Q: The target is the polyhydroxyalkanoic acid system protein from a BD1-7 clade bacterium, possibly one domain of it, and the binder is a nanobody. Residues are counted straight along each chain shown.
Target sequence: MAKVKVTKPFTMPFDDVLEGIERIANDLNKEHGMSYSWVSQQKVEFSHKAGKGFLAIEGSNVVLEMKISMLYAAMAPVVKKRVEQFAQEYIH
Starting binder: QVQLVESGGGLVQPGGSLRLSCVASGFTFINYRANWFRQAPGKEREFVAGVGSDGVITYYADSVKGRFTVSRDDAKNTVYLQMNSLKPEDTGVYYCKRFFVDSGETLWGQGTQVTVSS

Co-folded model of the target and the binder:
């Protein structure tokens, strides 16, 4: 499995972080077809034929972790770069 | 037309209980987390409680843990907040909210007043 991990610290209010997480998840869905659902107040899980992952609050950080099938390993650096860009835009 | 309507607020004595409802119209809570907020006079609106889309996972502000219970009934498009052991510091206007990620807009209800006083 190709692994992706992105961590973004935040100082903005908790509810604003959750809205930012949803914007990231929605943009990933639009760009890469990754379905998502809220599995707790602080965590979104992704599902795709290429892999699985989550976006969650851990302490004062938003954390994305994904495992991408080696058949689709070329997607990993693309997804990582896009998530970093989305996090920079929505999480402060 | 989309809207959120909170109800069930009122005046209660310390130690009393209230049950709030939030009914959505023109859209559905199904597949979305649902949250309660409150605002005391002169203070910022603060998170109170939330429930995940499956109705199982719940989350509470520290100040209300053990006293409040959030739940949902997706068939009625309604979210509930059971408030027990109420304290004067729970006084405020209670809101539910819906964030629309595609437009970036936030919908708040008008709120329901909760007053905890002797």
């Amino acid at each position: 499995m190709a692994k992706v991990k992105v961590t973004k610290p935040f100082t903005m209010p908790f509810d604003d972080v959750l809205e930012g997480i949803e914007r990231i998840a929605n943009d990933l869905n639009k760009e890469h077809g990754m379905s998502y659902s809220w599995v707790s107040q602080q965590k979104v899980e992704f599902s795709h034929k290429a892999g699985k992952g989550f976006l969650a609050i851990e302490g004062s950080n938003v954390v994305l972790e994904m495992k991408i099938s080696m058949l689709y390993a070329a997607m990993a650096p693309v997804v990582k770069k896009r998530v970093e860009q989305f996090a920079q835009e929505y999480i402060h | 037309q989309v809207q959120l309507v909170e109800s069930g607020g009122g005046l209660v004595q310390p130690g009393g209980s209230l049950r709030l409802s939030c009914v959505a119209s023109g859209f559905t809570f199904i597949n979305y987390r649902a949250n309660w907020f409150r605002q005391a006079p002169g203070k910022e609106r603060e998170f109170v409680a939330g429930v995940g889309s499956d109705g199982v996972i719940t989350y509470y502000a520290d100040s209300v843990k053990g006293r409040f219970t959030v739940s949902r009934d997706d068939a009625k498009n309604t979210v509930y907040l059971q408030m027990n052991s109420l304290k004067p510091e729970d006084t405020g206007v209670y809101y539910c909210k819906r964030f629309f990620v595609d437009s970036g807009e936030t919908l708040w209800g008008q709120g329901t007043q909760v007053t905890v006083s002797s």
Structures and effects here are all computed, with each effect resting on how a model rates the predicted interface, not on a measurement.
Start with F99, in CDR3. It packs against E19 and R23 on a target helix. If we introduced F99K, should we expect the binder to improve?

A: No, expect a steep decline, so the starting design remains the parent. The model no longer settles on a placement for the variant, so there are no new contacts to read. A likely reason is that lysine swaps a greasy ring for a positive charge, which R23 would repel, even though E19 could attract it.

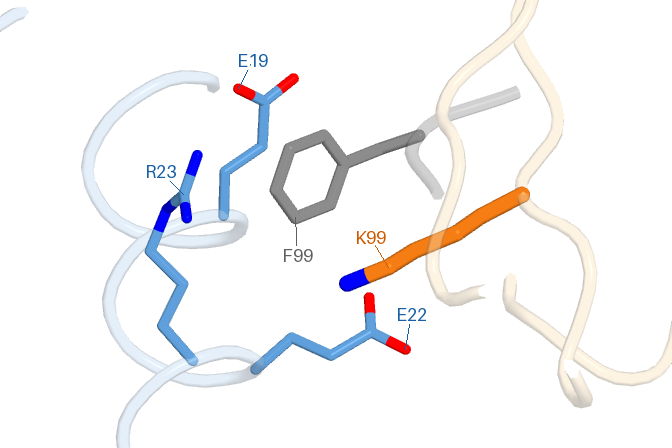
Close-up of F99K laid onto the earlier design's pose, with the old side chain in gray, the new one in orange, and the target's E19, E22 and R23 in blue. The close-ups each come from a single predicted structure, whose polar contacts are dashed; only those that persist from model to model count as bonds in the text.

Q: Two positions along CDR3, V101 packs on the target's E22, R23 and N26. Is the V101Y variant a stronger binder than the parent?

A: No, it is predicted to be much weaker, and the parent stays. Again no dependable placement emerges. Tyrosine is far bulkier than valine, so it may not fit where the small side chain sat, though without a trusted pose that remains a guess.

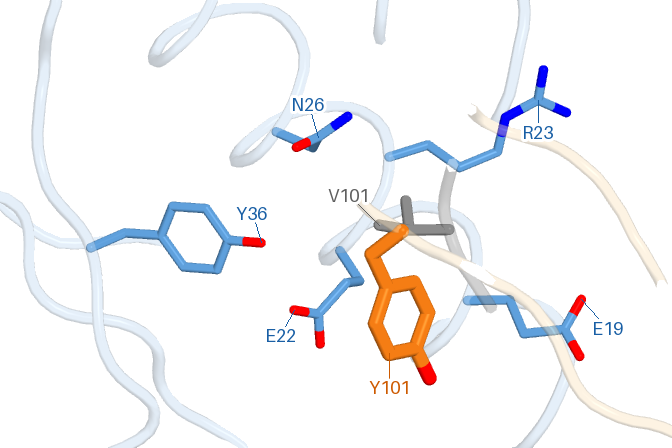
Close-up of V101Y with the target's E19, E22, R23, N26 and Y36.

Q: Back to F99, still resting on E19 and R23. F99Y keeps the ring and adds a hydroxyl. Does this variant hold on to the target more tightly?

A: Seemingly not; its predicted grip loosens, and the parent stays. Y99 still packs on E19 and R23 and even gains an H-bond to R23. The contacts therefore don't explain the loss. An added H-bond is no guarantee of a better predicted interface.

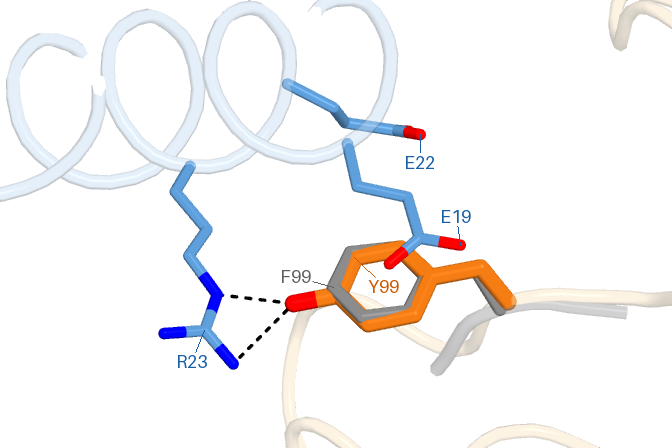
Close-up of F99Y with the target's E19, E22 and R23.

Q: R33, in CDR1, packs on the target's L18, W38 and Q41 and forms a salt bridge with E22. Quick question: does R33H make the binder bind the target better?

A: No, it is predicted to bind far worse, so the parent is unchanged. The model finds no placement it trusts. Histidine is shorter than arginine and often uncharged, so it is probably a poor replacement for a long, positive side chain paired with E22.

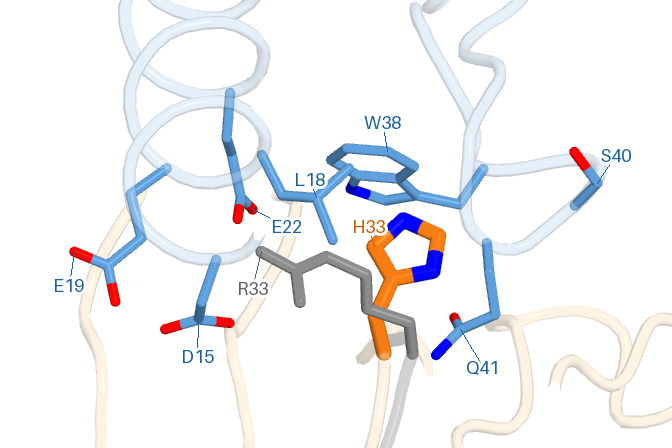
Close-up of R33H laid onto the earlier design's pose, with the target's D15, L18, E19, E22, W38, S40 and Q41.

Q: I30 is also in CDR1, but has no steady contact with the target. If we introduced I30S, should we expect the binder to improve?

A: Yes, improvement is expected, and a clear one, so the I30S variant becomes the parent. S30 has no steady target contact either, so the interface doesn't show where the gain comes from. Serine is smaller and more polar, which may suit a position that isn't buried against the target.

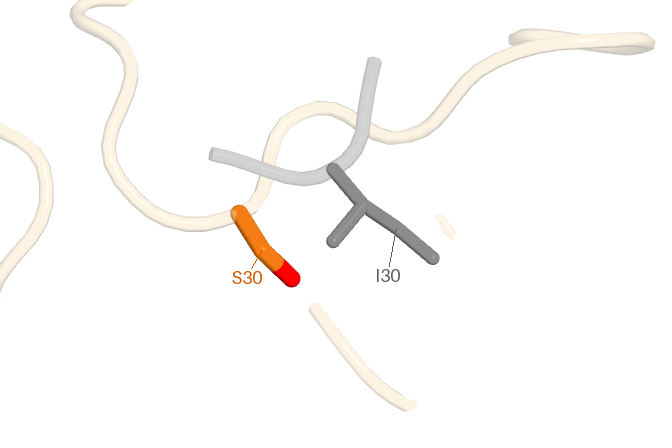
Close-up of I30S, where no target residue is close enough to be drawn.

Q: F100 sits in CDR3 beside F99, yet makes no steady target contact. Is the F100D variant stronger than the parent, which now carries S30?

A: No, it is predicted to be weaker, and the parent stays. D100 doesn't touch the target either, but the whole pose shifts. F47 now packs on D15, and the backbone of T58 H-bonds to Q41. In exchange, N31 loses a backbone-to-backbone H-bond with W38, and Y32 loses its packing and H-bond with E22. The new negative charge may disturb the loop, but these contacts don't settle the cause.

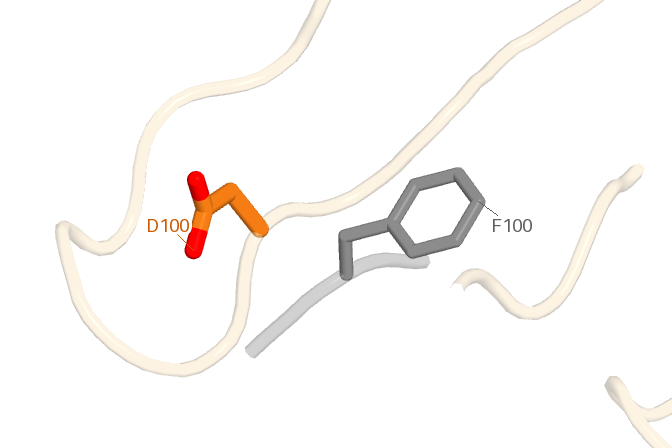
Close-up of F100D, where no target residue is close enough to be drawn.

Q: F29, next to S30 in CDR1, also lacks a steady target contact. Does the F29G variant hold on to the target more tightly?

A: Seemingly yes, and by a large margin, so F29G joins I30S in the new parent. G29 doesn't touch the target, but the pose shifts. N31 and Y32 lose the same contacts with W38 and E22 that they lost in F100D, so those losses alone can't decide the outcome. Here, though, R33 packs on E22, S53 H-bonds to E22, and F47 packs on D15. Glycine's small size and flexibility may let CDR1 settle differently, but that is an inference.

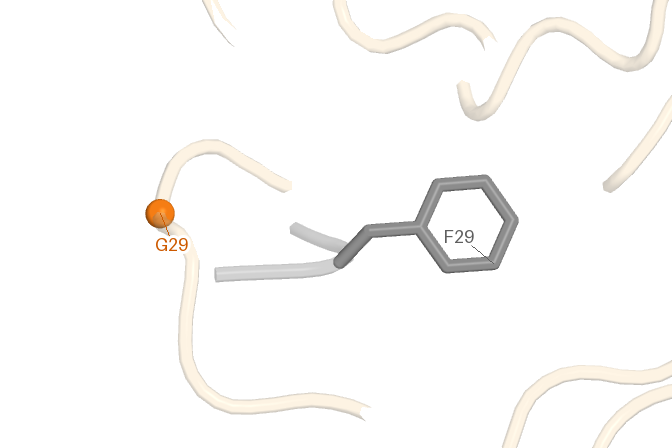
Close-up of F29G with the old binder laid onto the new pose, where no target residue is close enough to be drawn.

Q: In this new parent, F99 packs on E22 as well as E19 and R23. Quick question: does F99Y make the binder bind better in this setting?

A: No, predicted binding stays about the same, and the parent is kept. Y99 packs on E19 and R23 and H-bonds to R23, but no longer packs on E22. The polar gain and the lost packing may roughly cancel. The same edit looked worse in the starting design, so its effect depends on the surrounding binder.

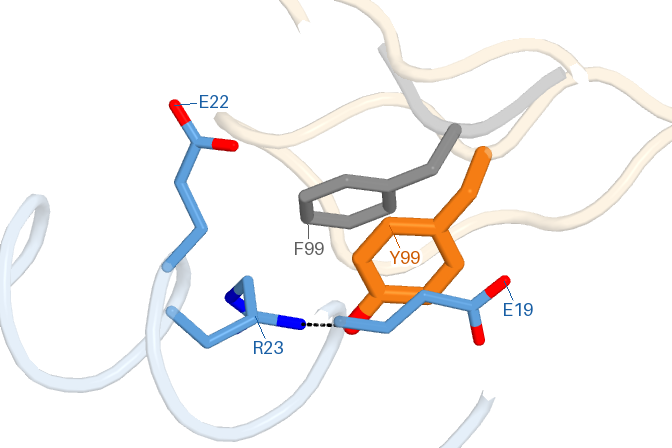
Close-up of F99Y in the later parent, with the target's E19, E22 and R23.

Q: I57, in CDR2, packs on W38 and S40 in a target strand and on Q41 in the loop after it. If we introduced I57N, should we expect an improvement?

A: No, expect a severe decline, with the parent unchanged. N57 packs only on Q41, and nearby Y59 loses both its packing on Q41 and its H-bond to that residue's backbone. Polar asparagine is probably a poor substitute for isoleucine's greasy surface beside W38.

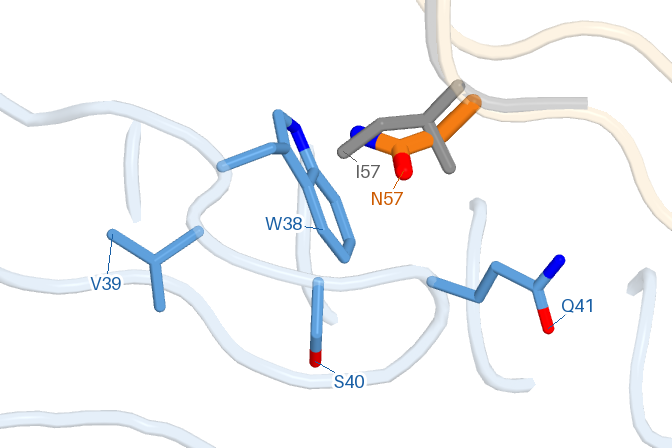
Close-up of I57N with the target's W38, V39, S40 and Q41.

Q: F99 again, packing on E19, E22 and R23. Is the F99E variant a stronger binder than the parent?

A: No, it is predicted to be much weaker, and the parent stays. No placement is reliable enough to read contacts from. Glutamate could attract R23, but it would also bring a negative charge close to E19 and E22, which probably repel it.

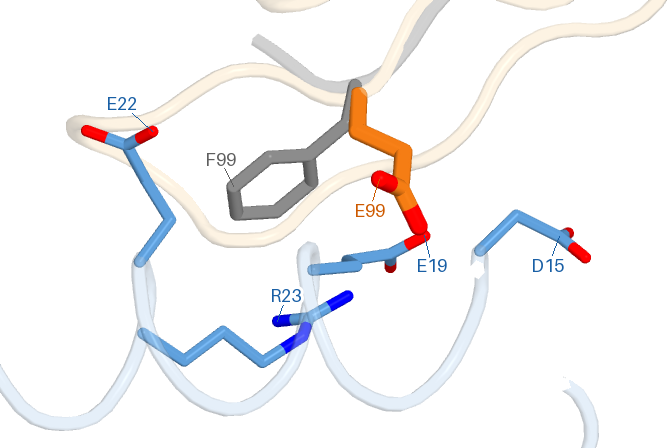
Close-up of F99E laid onto the earlier design's pose, with the target's D15, E19, E22 and R23.

Q: Y59, in CDR2, packs on the target's F14, L18 and Q41, and its side chain H-bonds to the backbone of Q41. Y59F removes only the hydroxyl. Does this variant hold on more tightly?

A: Seemingly not; its predicted grip loosens sharply, and the parent stays. F59 still packs on L18 and Q41, but loses F14 and the H-bond. D102 gains an H-bond to N26 and a salt bridge with K30, yet these don't rescue the variant. Phenylalanine can't replace tyrosine's polar contact, which is a likely part of the problem.

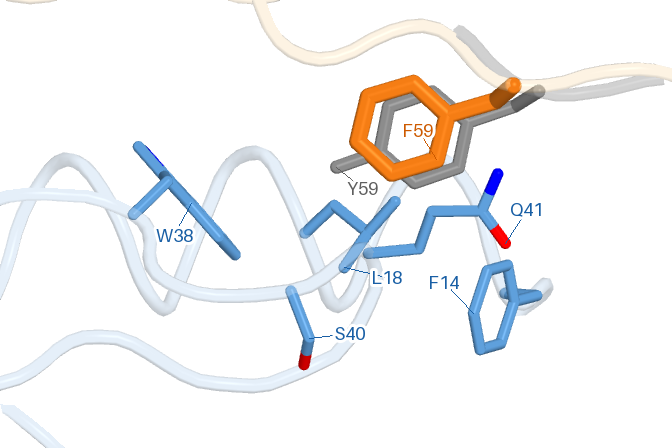
Close-up of Y59F with the target's F14, L18, W38, S40 and Q41.

Q: Returning to F99 and its packing on E19, E22 and R23, quick question: does F99R make the binder bind better?

A: No, it is predicted to bind far worse, so the parent remains. The model again offers no trustworthy pose. Arginine could pair with E19 or E22, but it also brings a positive charge towards R23. Lysine and glutamate fared just as badly here, which suggests that a charge of either sign is unwelcome.

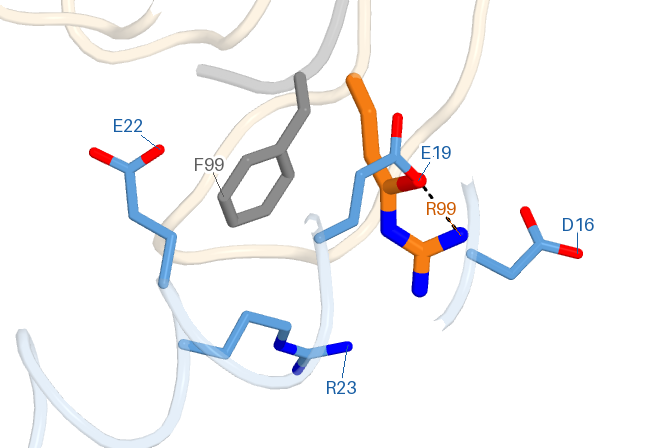
Close-up of F99R with the target's D16, E19, E22 and R23.

Q: Y59 packs on F14, L18 and Q41 and H-bonds to the Q41 backbone. If we introduced Y59M, a flexible, greasy side chain, should we expect the binder to improve?

A: No, expect a large decline, and no change of parent. M59 keeps its packing on L18 and Q41 but loses F14 and the H-bond. Elsewhere, F47 no longer packs on D15. As with phenylalanine, a greasy side chain alone seems insufficient where tyrosine offers both a ring and a polar group.

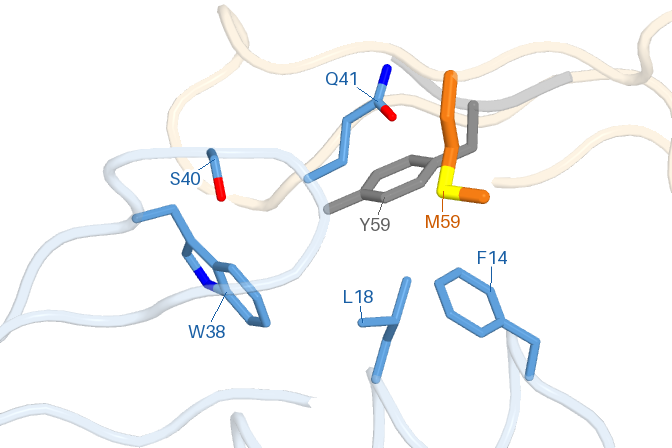
Close-up of Y59M with the target's F14, L18, W38, S40 and Q41.

Q: S103, in CDR3, has no steady target contact. Is the S103T variant stronger than the parent?

A: No, the two are predicted to be equivalent, so the parent is kept. T103 makes only a glancing contact with R23. Threonine adds one methyl group and keeps the hydroxyl, so a small effect is unsurprising at a position with so little contact.

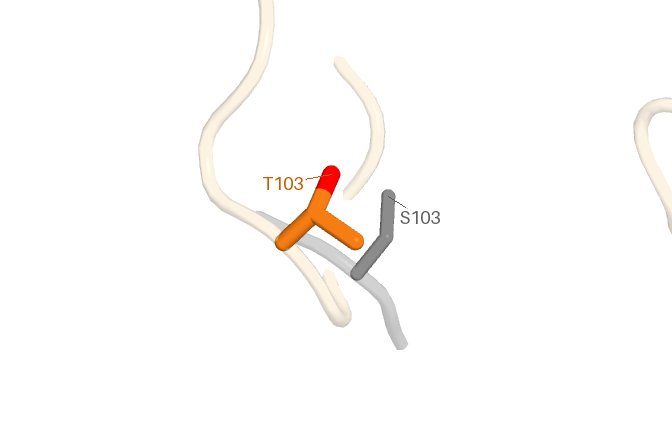
Close-up of S103T, where no target residue is close enough to be drawn.

Q: Now Y59N, which replaces the ring touching F14, L18 and Q41 with a short polar side chain. Does it hold on to the target more tightly?

A: Seemingly not; its predicted grip loosens greatly, and the parent stays. N59 makes only slight contact with those three residues, and the H-bond to the Q41 backbone is gone. D102 again gains contacts with N26 and K30, without rescuing the variant. Asparagine is polar but probably too small to cover the surface that tyrosine covers.

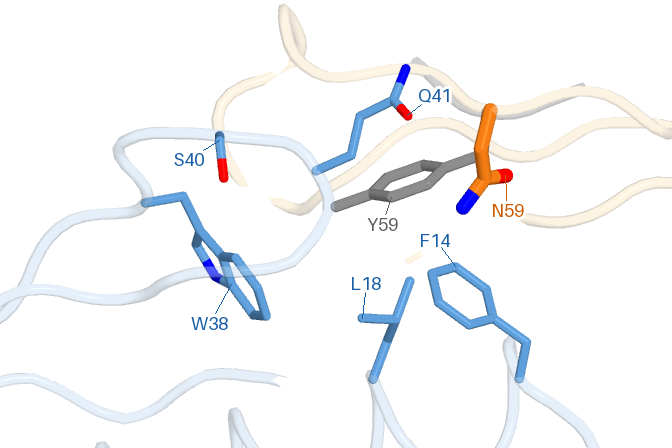
Close-up of Y59N with the target's F14, L18, W38, S40 and Q41.

Q: Y59H offers a smaller ring that is still polar. Quick question: does it bind better than the parent with Y59, which packs on F14, L18 and Q41 and H-bonds to the Q41 backbone?

A: No, it is predicted to bind worse, though the drop is smaller than with phenylalanine, methionine or asparagine. The parent stays. H59 still packs on F14, L18 and Q41, but lacks the H-bond to the Q41 backbone. Keeping a polar ring may soften the loss without fully replacing tyrosine.

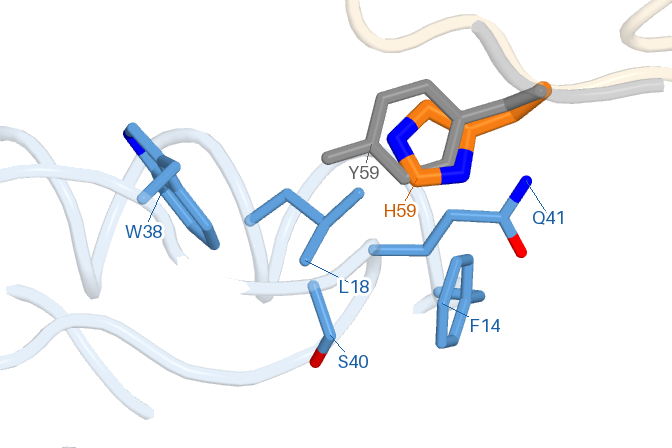
Close-up of Y59H with the target's F14, L18, W38, S40 and Q41.

Q: Finally for CDR2, I57 packs on W38, S40 and Q41. If we introduced I57G, should we expect the binder to improve?

A: No, expect a decline, though not as steep as with I57N. The parent is unchanged. G57 only grazes W38, S40 and Q41, while Y59 loses its contacts with Q41 and F37 no longer packs on D15. New H-bonds from N31, N35 and D54 don't make up the difference. Glycine has no side chain to supply isoleucine's greasy contact, which probably matters here.

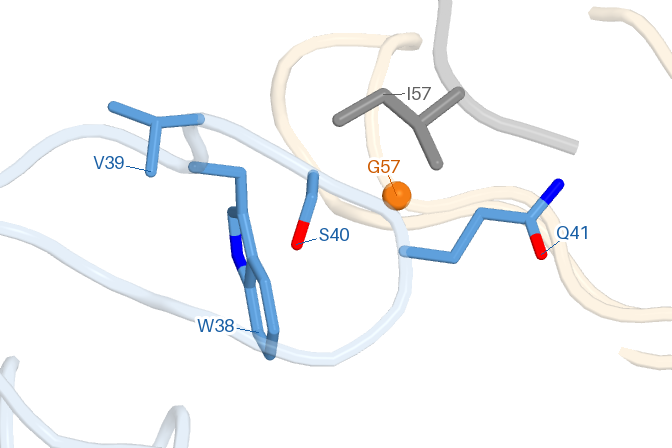
Close-up of I57G with the target's W38, V39, S40 and Q41.

Q: Which design comes out best overall?

A: The parent carrying F29G/I30S, which is predicted to be far better than the starting design.
Best design: QVQLVESGGGLVQPGGSLRLSCVASGFTGSNYRANWFRQAPGKEREFVAGVGSDGVITYYADSVKGRFTVSRDDAKNTVYLQMNSLKPEDTGVYYCKRFFVDSGETLWGQGTQVTVSS

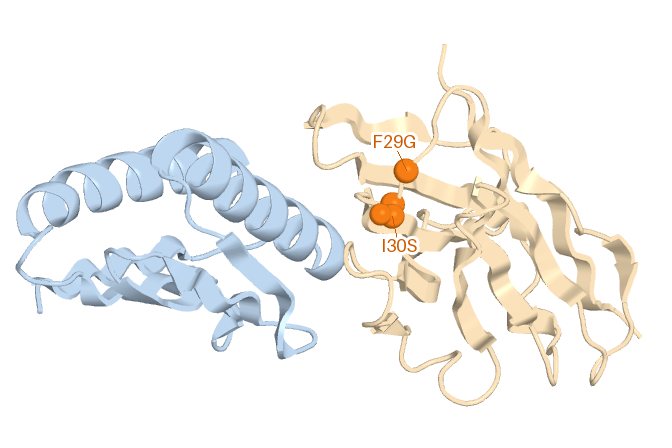
The whole final complex, with the target in pale blue, the binder in pale orange, and the side chains that differ from the start as orange spheres.

Q: So what does this target want from a binder?

A: The predictions favor a mostly greasy and aromatic contact surface, with charge placed selectively.

At 99, they favor an uncharged aromatic ring beside E19, E22 and R23. Phenylalanine is the safer choice, tyrosine ranges from worse to equivalent depending on the parent, and lysine, arginine and glutamate are best avoided. At 59, tyrosine is favored for combining packing on F14, L18 and Q41 with an H-bond to the Q41 backbone; none of the four replacements keeps both. At 57, a greasy side chain such as isoleucine suits W38, S40 and Q41, while asparagine and glycine do not.

At 33, arginine suits E22 better than histidine does, and at 101, valine is favored over bulky tyrosine, though each rests on a single edit. K97 also forms salt bridges with D16 and E19 in the best design, but no edit tests it.

Positions away from the target matter too. Serine at 30 is favored over isoleucine, and glycine at 29 over phenylalanine, the latter tested only with S30 in place. F100 is better not replaced by aspartate, while S103 tolerates threonine. The contacts don't fully explain these effects, so the safest lesson is to test the loops' supporting residues as well as those that touch the target.